Nanobody mutations at the surface of a Pseudomonas knackmussii DUF427 protein

The target, a DUF427 domain-containing protein from Pseudomonas knackmussii, has the sequence: MNTPAHEHPIQIKTHSGRVDVHYDGELIASTQDALVLQEANYPPVFYIPERDTRPGYFVRSPHHTFCPFKGEASYYNLVHEGRVSENAAWTYEAPKASVAMIRGHIAFYPEQVRIHAED

The binder, a 119-residue nanobody, starts as: QVQLVESGGGLVQAGGSLRLSCAASGYTDSIYIVGWYRQAPGKERELVAGIFFGDGYTYYADSVKGRFTISRDNAKNTVYLQMNSLKPEDTAVYYCAAEDYGEGMKEYWGQGTQVTVSS

Structure prediction before any mutation:
Amino acid sequence: MNTPAHEHPIQIKTHSGRVDVHYDGELIASTQDALVLQEANYPPVFYIPERDTRPGYFVRSPHHTFCPFKGEASYYNLVHEGRVSENAAWTYEAPKASVAMIRGHIAFYPEQVRIHAED
Amino acid sequence: QVQLVESGGGLVQAGGSLRLSCAASGYTDSIYIVGWYRQAPGKERELVAGIFFGDGYTYYADSVKGRFTISRDNAKNTVYLQMNSLKPEDTAVYYCAAEDYGEGMKEYWGQGTQVTVSS
Repeated sequence: MNTPAHEHPIQIKTHSGRVDVHYDGELIASTQDALVLQEANYPPVFYIPERDTRPGYFVRSPHHTFCPFKGEASYYNLVHEGRVSENAAWTYEAPKASVAMIRGHIAFYPEQVRIHAED
Repeated sequence: QVQLVESGGGLVQAGGSLRLSCAASGYTDSIYIVGWYRQAPGKERELVAGIFFGDGYTYYADSVKGRFTISRDNAKNTVYLQMNSLKPEDTAVYYCAAEDYGEGMKEYWGQGTQVTVSS
């Protein structure tokens, strides 16, 4: 059975307010320009502009996954003072046209970070 | 955590059919996608088919469209891959993998089942 694309909706909205991301007690990202991606009935996901992340905490992983709606995801390990959280962040370097807005943004596995979002 | 157990592999003549099963156990409430992947000797692992657990949306690699069908039996927490019109190039180890929507795409993999298609 083929499900039409509109029966798996993805909506992307800008978040008005600051979003901070902490890893291992360290502030690793802070932005006023976050996006919120809502996919079908799954929990919403913040996408943080890469320019608003701090260098030194993100190490490229060889891991990749594929979403038929968003494209191929690349992953980062998060690192701090010997601690490594594998594949704790991801990005779509060449997202599909329908979600092109997430290009240049990084999302985080919430069990590995603390995300605080202001209204 | 999720455990995955594949079954149904074997030797079959070209043009034949096989049905693979992937039984999932453990914390399955947060599964995002279950997918079938395959790896032939000397080749990289490739996606074959996937099913979203939230809405039942299915997708396929171009090489198997029209021949393979992925489906789910929620009562048994089992995902199937019905493989029809098998070709020698379908020979591979087939793996099922589950991705957790727990924000960060945590993955669980089965041990694989061999499919061999003879001419």

The site combines strand residues of the target, including Glu39, His64 to Cys67, Lys70 and Tyr75, with loops bearing His8, Tyr42, Pro68, Phe69 and Tyr109. The binder initially meets it through Tyr32 of CDR1, Phe52 to Tyr59 of CDR2 and Tyr101 to Glu107 of CDR3. Numbering is sequential along each chain, not by an antibody scheme. All structures and binding effects are predictions from modelled interfaces, not measurements. Each round mutates the binder and compares it with the working design, the best so far.

(1) Given leucine in place of Phe52 and glycine in place of Tyr57, the binder will likely bind far worse. Both CDR2 rings lie against the target's His8 and Phe69, and the variant has no reliable pose. Losing that aromatic surface may be the cause.

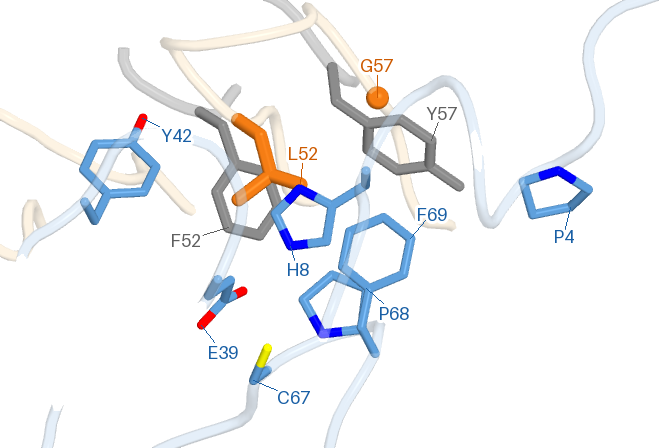
Leucine for Phe52 and glycine for Tyr57 near target His8, Tyr42, Pro68 and Phe69, with old side chains gray, new ones orange and target residues blue. Each close-up shows one of several predicted models, with close polar atoms joined by dashes; a bond that most other predictions lack is treated as absent in the text.

(2) Glycine in place of Tyr32, isoleucine in place of Tyr57 and arginine in place of Tyr59 render the binder far less potent in prediction. No dependable complex emerges. Glycine cannot reproduce Tyr32's hydrogen bonds to the target's Glu39 and Lys70, although all three mutations remove contacting rings.

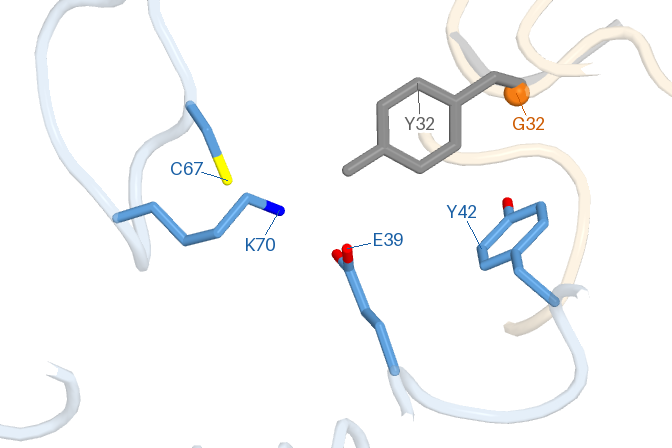
Glycine for Tyr32, laid onto the earlier pose, near target Glu39, Tyr42 and Lys70.

(3) With glycine in place of Phe53, glutamine in place of Glu99 and glycine in place of Met105, the modelled binder appears to bind far more tightly. In CDR3, Gln99 turns a glancing contact into hydrogen bonds with the target's Thr65 and the backbone of Phe66. Position 105 trades packing on target Tyr75 for backbone hydrogen bonds to His63 and Tyr109, perhaps because glycine allows a closer approach. Position 53 still only grazes the target, while binder Asp55 gains a backbone bond to target Ala5. All three mutations enter the working design.

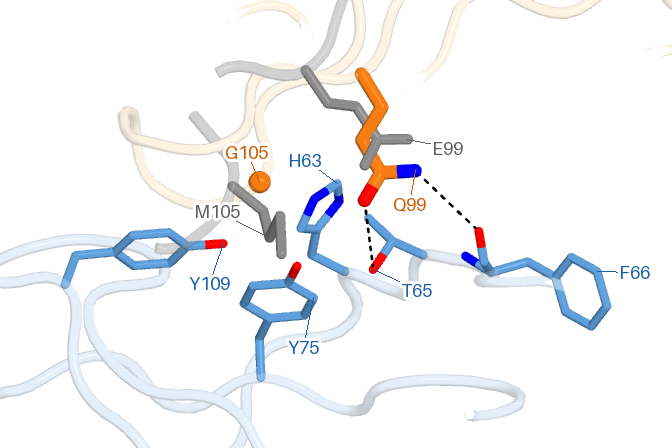
Glycine for Met105 and glutamine for Glu99 near target His63, Thr65, Phe66, Tyr75 and Tyr109.

(4) Per the model, asparagine in place of Gly54, proline in place of Gly56 and leucine in place of Gly105 probably lower affinity greatly. The pose becomes uncertain. Gly54 and Gly105 bond to the target through their backbones, an arrangement that added side chains or a rigid proline nearby could disturb.

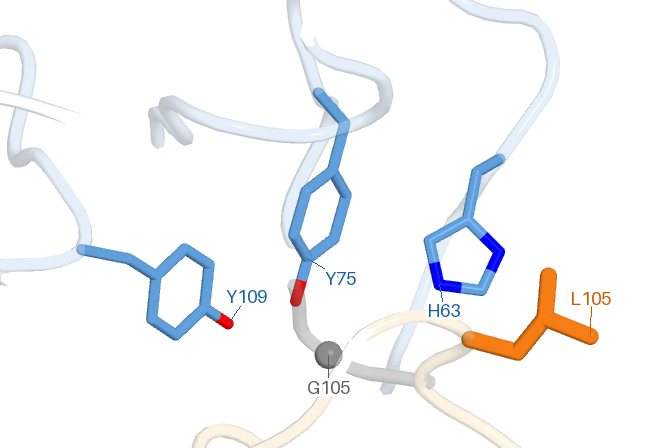
Leucine for Gly105, laid onto the earlier pose, near target His63, Tyr75 and Tyr109.

(5) Given tryptophan in place of Ile31, leucine in place of Tyr59 and valine in place of Lys106, the binder will likely bind far worse. Positions 31 and 106 remain peripheral, and Leu59 keeps the contact with target Pro68 while adding Phe69. Binder Phe52 loses Pro68, and Tyr101 its bond to the target's Pro43 backbone, but these shifts hardly explain so large a decline.

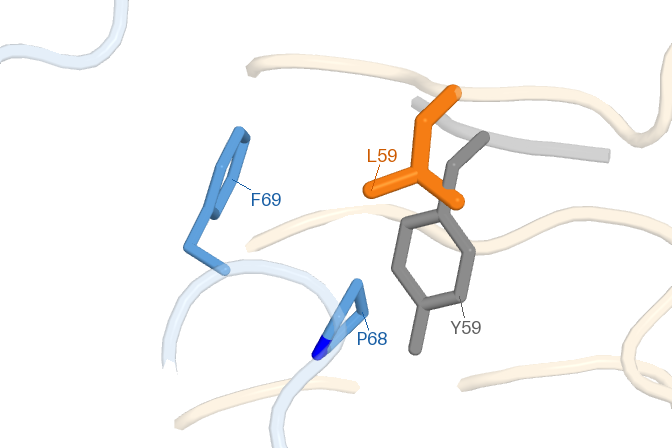
Leucine for Tyr59 near target Pro68 and Phe69.

(6) Leucine in place of Phe52 and tryptophan in place of Gly102 render the binder far less potent in the model. Phe52 spans the target's His8, Pro68 and Phe69, whereas leucine reaches only Phe69. Trp102 finds target Pro43 and Pro110, but binder Tyr32 and Asp55 lose backbone bonds. The flat ring seems better suited to bridging this patch.

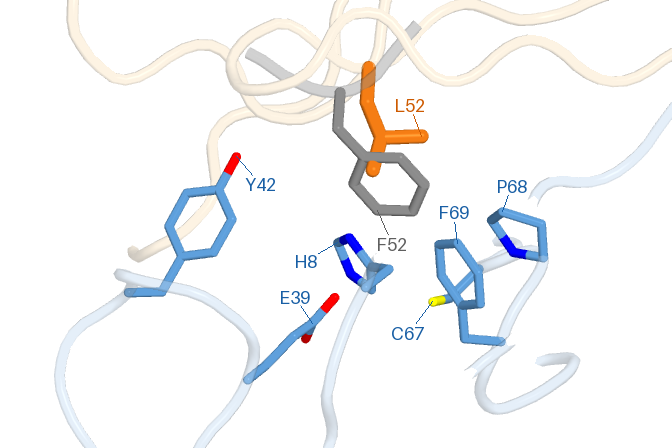
Leucine for Phe52 near target His8, Pro68 and Phe69.

(7) With isoleucine in place of Tyr59 and tryptophan in place of Gly105, the binder appears in the model to bind far less tightly. It is not placed with confidence. An indole may crowd the backbone's approach to target His63 and Tyr109, though the ring against target Pro68 is also gone.

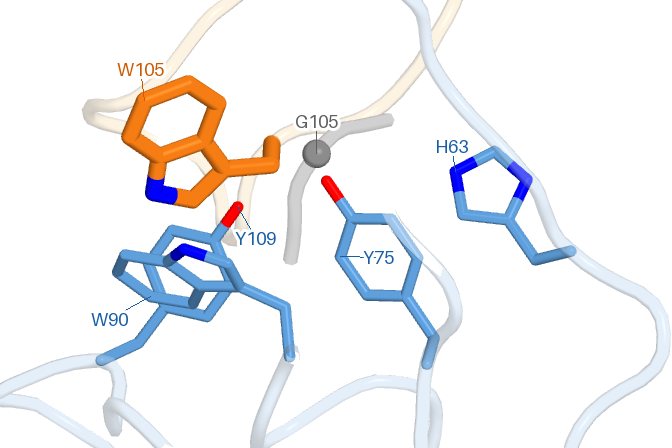
Tryptophan for Gly105, laid onto the earlier pose, near target His63, Tyr75, Trp90 and Tyr109.

(8) Per the model, arginine in place of Tyr32, tyrosine in place of Phe52 and methionine in place of Gly105 probably lower affinity sharply. No trustworthy pose results. Arginine would bring positive charge near target Lys70, and tyrosine a hydroxyl into a largely nonpolar patch. Methionine, accommodated in the starting design, is unlikely to explain the lost pose alone.

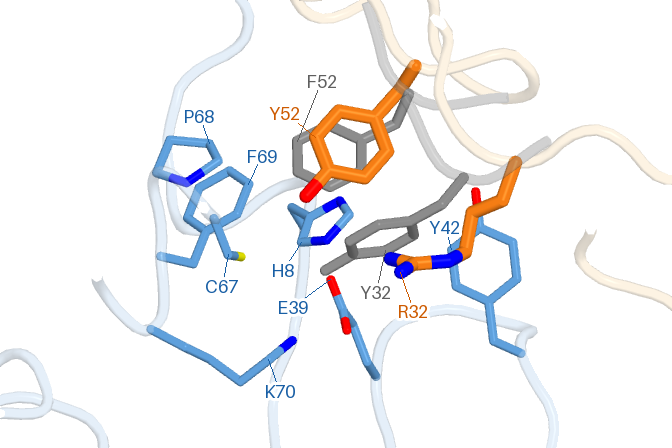
Tyrosine for Phe52 and arginine for Tyr32 near target His8, Glu39, Tyr42, Phe69 and Lys70.

(9) Given proline in place of Tyr32, alanine in place of Gly56 and lysine in place of Gly104, the binder will likely bind far worse. The model settles on no pose. Proline lacks Tyr32's hydroxyl and aromatic ring, and lysine may not fit where Gly104 skims the target's His63, Tyr75, Asn87 and Tyr109.

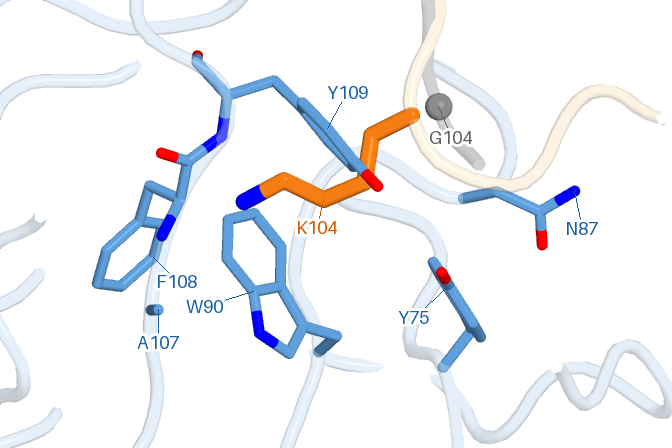
Lysine for Gly104, laid onto the earlier pose, near target Tyr75, Asn87, Trp90 and Tyr109.

(10) Isoleucine in place of Thr28 and leucine in place of Gly54 render the binder more potent in prediction. Position 28 makes no lasting contact before or after. Leu54 keeps the backbone bond to target Tyr42, gives up that to Asn41, and packs against both. This packing plausibly outweighs hydrogen bonds lost at binder Tyr32, Gln99 and Tyr101. Both mutations are carried forward.

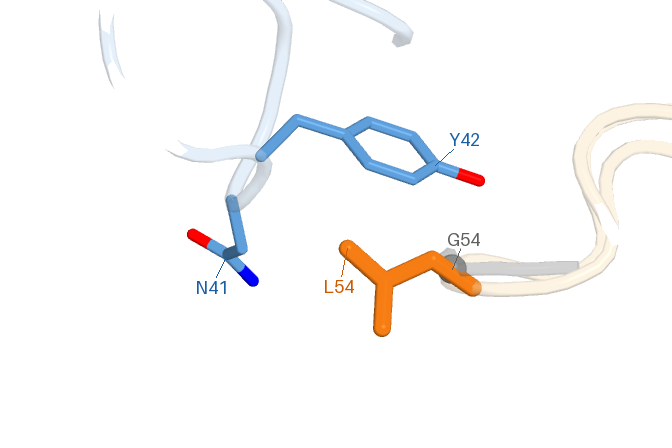
Leucine for Gly54 near target Asn41 and Tyr42.

(11) With glycine in place of Leu54 and tyrosine in place of Gly102, the modelled binder appears to bind less tightly. Packing on the target's Asn41 and Tyr42 disappears while several hydrogen bonds return, and Tyr102 only brushes the surface. This supports a contribution from leucine without isolating it.

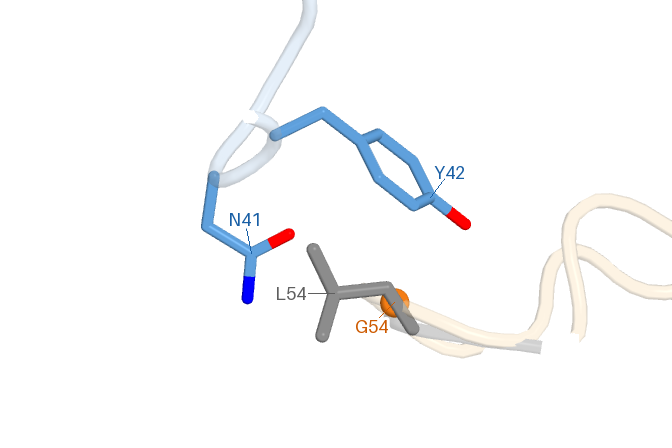
Glycine for Leu54 near target Asn41 and Tyr42.

(12) Per the model, isoleucine in place of Tyr32 and valine in place of Leu54 probably lower affinity greatly. The complex is no longer well defined. Isoleucine has no hydroxyl for the target's Glu39 and Lys70, and the shorter valine may cover target Tyr42 poorly.

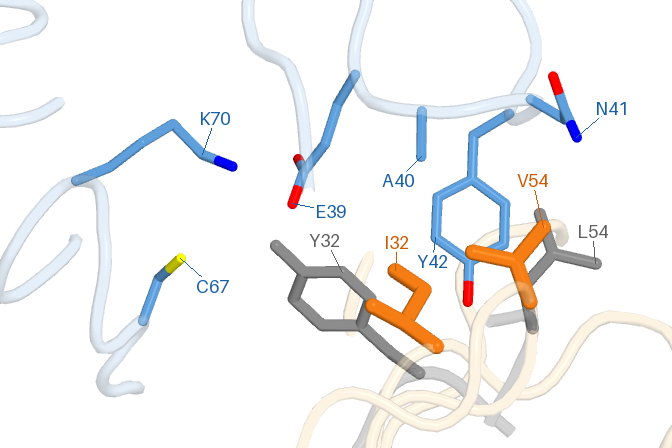
Isoleucine for Tyr32 and valine for Leu54 near target Glu39, Asn41, Tyr42 and Lys70.

(13) Given aspartate in place of Ile31, histidine in place of Phe52 and glutamine in place of Tyr57, the binder will likely bind far worse. No convincing pose is found. Ile31 is marginal to the interface, so suspicion falls on the smaller, more polar replacements for the rings covering target His8 and Phe69.

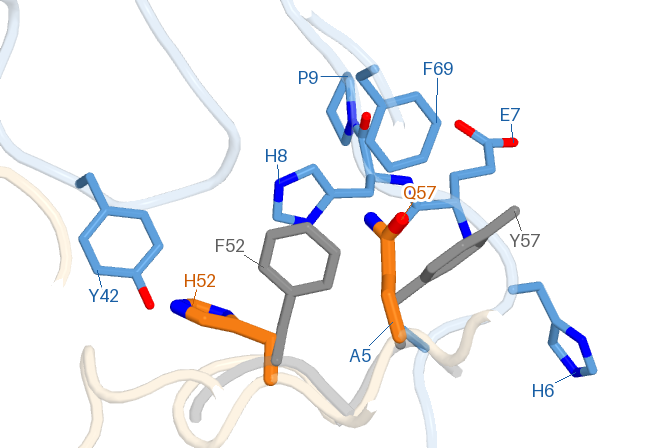
Glutamine for Tyr57 and histidine for Phe52, laid onto the earlier pose, near target His6, His8 and Phe69.

(14) Leucine in place of Tyr57, tryptophan in place of Tyr101 and arginine in place of Gly102 render the binder far less potent in the model. Leu57 retains most of tyrosine's partners, Trp101 still rests on target Tyr42 and Pro43, and Arg102 adds a backbone bond to target Tyr109. However, binder Asp55 and Gly104 lose their backbone bonds to Ala5 and His63, suggesting poorer seating of both loops.

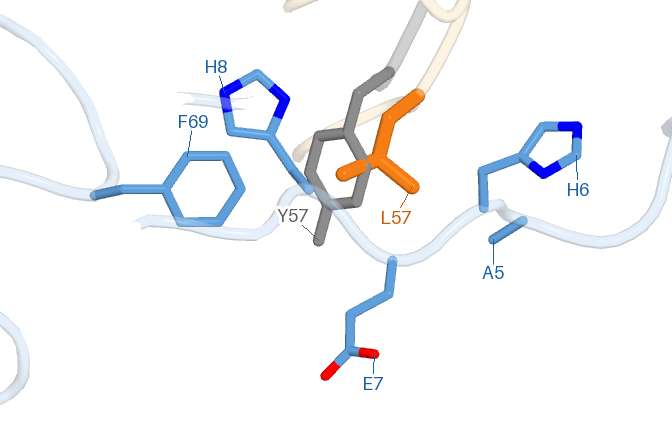
Leucine for Tyr57 near target Ala5, His6, Glu7, His8 and Phe69.

(15) With phenylalanine in place of Leu54, asparagine in place of Asp55 and proline in place of Gly56, the binder appears in the model to bind far less tightly. Its placement is unresolved. Asp55 normally bonds to the target's Ala5 and His8, and removing its charge between a bulkier and a stiffer neighbour may unsettle this CDR2 turn.

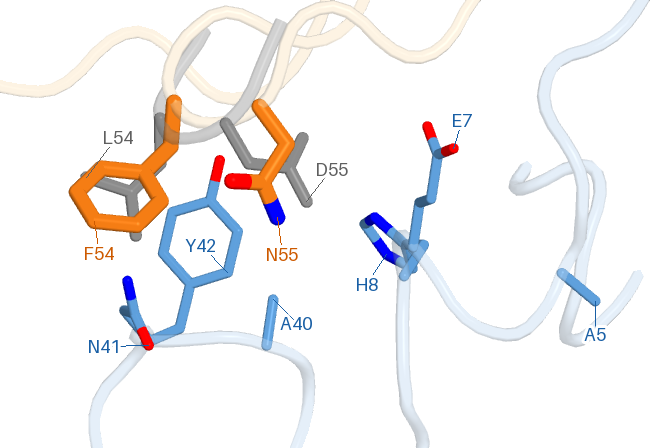
Asparagine for Asp55 and phenylalanine for Leu54 near target Ala5, His8, Asn41 and Tyr42.

(16) Per the model, methionine in place of Thr58, leucine in place of Asp100 and serine in place of Gly102 probably boost affinity. The longer Met58 reaches target Pro4, a new nonpolar contact. Position 100 still has no persistent partner, and 102 stays at the fringe of target Tyr109 and Glu111. Binder Tyr32 and Ile33 gain packing on Cys67 and Pro68 respectively, so the benefit may be partly indirect. All three join the working design.

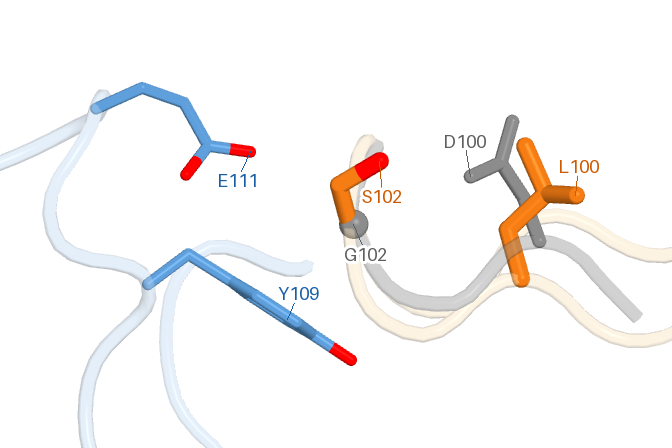
Serine for Gly102 and leucine for Asp100 near target Tyr109 and Glu111.

(17) Given tyrosine in place of Leu54, leucine in place of Tyr59 and arginine in place of Ser102, the binder will likely bind far worse. The new residues keep their predecessors' partners, but position 54 loses its backbone bond to target Asn41. Binder Leu47 also leaves Phe66, and Phe52 leaves Tyr42. These modest losses explain the decline only in part.

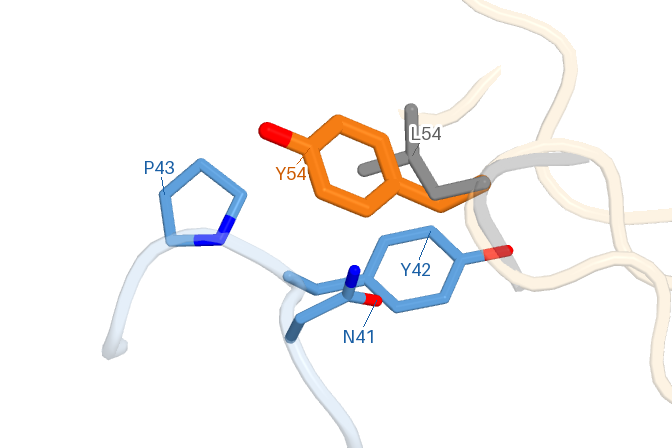
Tyrosine for Leu54 near target Asn41, Tyr42 and Pro43.

(18) Leucine in place of Phe52, arginine in place of Tyr57 and threonine in place of Gly105 render the binder far less potent in prediction. No reliable pose remains. The mutations remove both rings from target His8 and Phe69 and add a branched side chain where the backbone meets target His63 and Tyr109; any of these could matter.

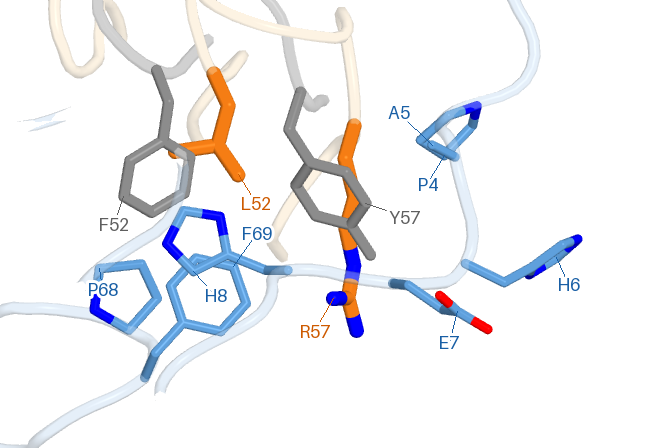
Arginine for Tyr57 and leucine for Phe52 near target Ala5 to His8, Pro68 and Phe69.

(19) With phenylalanine in place of Tyr32, proline in place of Gly56 and alanine in place of Gly104, the modelled binder appears to bind far less tightly. The pose is indeterminate. Phenylalanine keeps the ring but lacks the hydroxyl for target Glu39 and Lys70. The other mutations may restrict the loops, including Gly104's backbone bond to target His63.

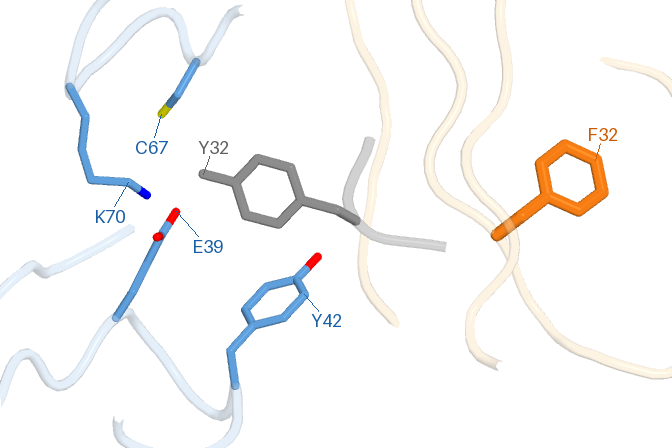
Phenylalanine for Tyr32, laid onto the earlier pose, near target Glu39, Tyr42, Cys67 and Lys70.

The best design overall is that of round 16, combining the mutations of rounds 3, 10 and 16. Its interface is confidently modelled, and it is predicted to bind far better than the start. Its sequence is: QVQLVESGGGLVQAGGSLRLSCAASGYIDSIYIVGWYRQAPGKERELVAGIFGLDGYMYYADSVKGRFTISRDNAKNTVYLQMNSLKPEDTAVYYCAAQLYSEGGKEYWGQGTQVTVSS

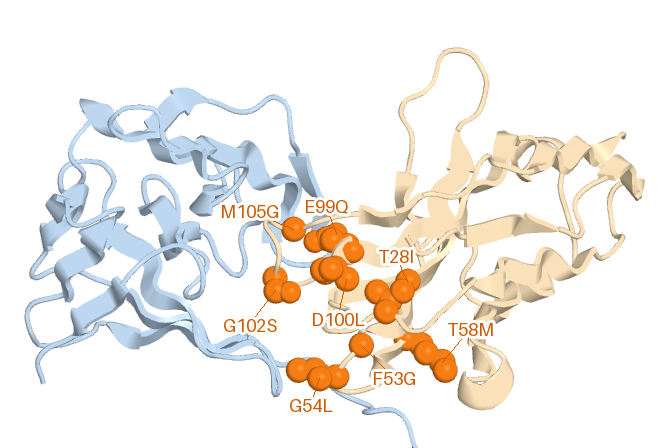
The final complex, with the target pale blue, the binder pale orange and side chains differing from the start as orange spheres.

Because every round changes several residues, the preferences of single positions remain inferences. The predictions favor a binder with an aromatic core: tyrosine at 32 to hydrogen-bond with the target's Glu39 and Lys70, Phe52 and Tyr57 over His8 and Phe69, Tyr59 on Pro68, and Tyr101 on Tyr42 and Pro43. Around this core they favor leucine at 54 against the target's Asn41 and Tyr42, aspartate at 55 for Ala5 and His8, methionine at 58 for Pro4, and neutral glutamine at 99 for Thr65 and Phe66. Glycine is favored at 104 and 105, where the binder's backbone meets target His63 and Tyr109, and in the CDR2 turn at 53 and 56. They disfavor replacing the core rings, even with similar ones, putting an aromatic at 54 or proline at 56, and enlarging position 102 much beyond serine.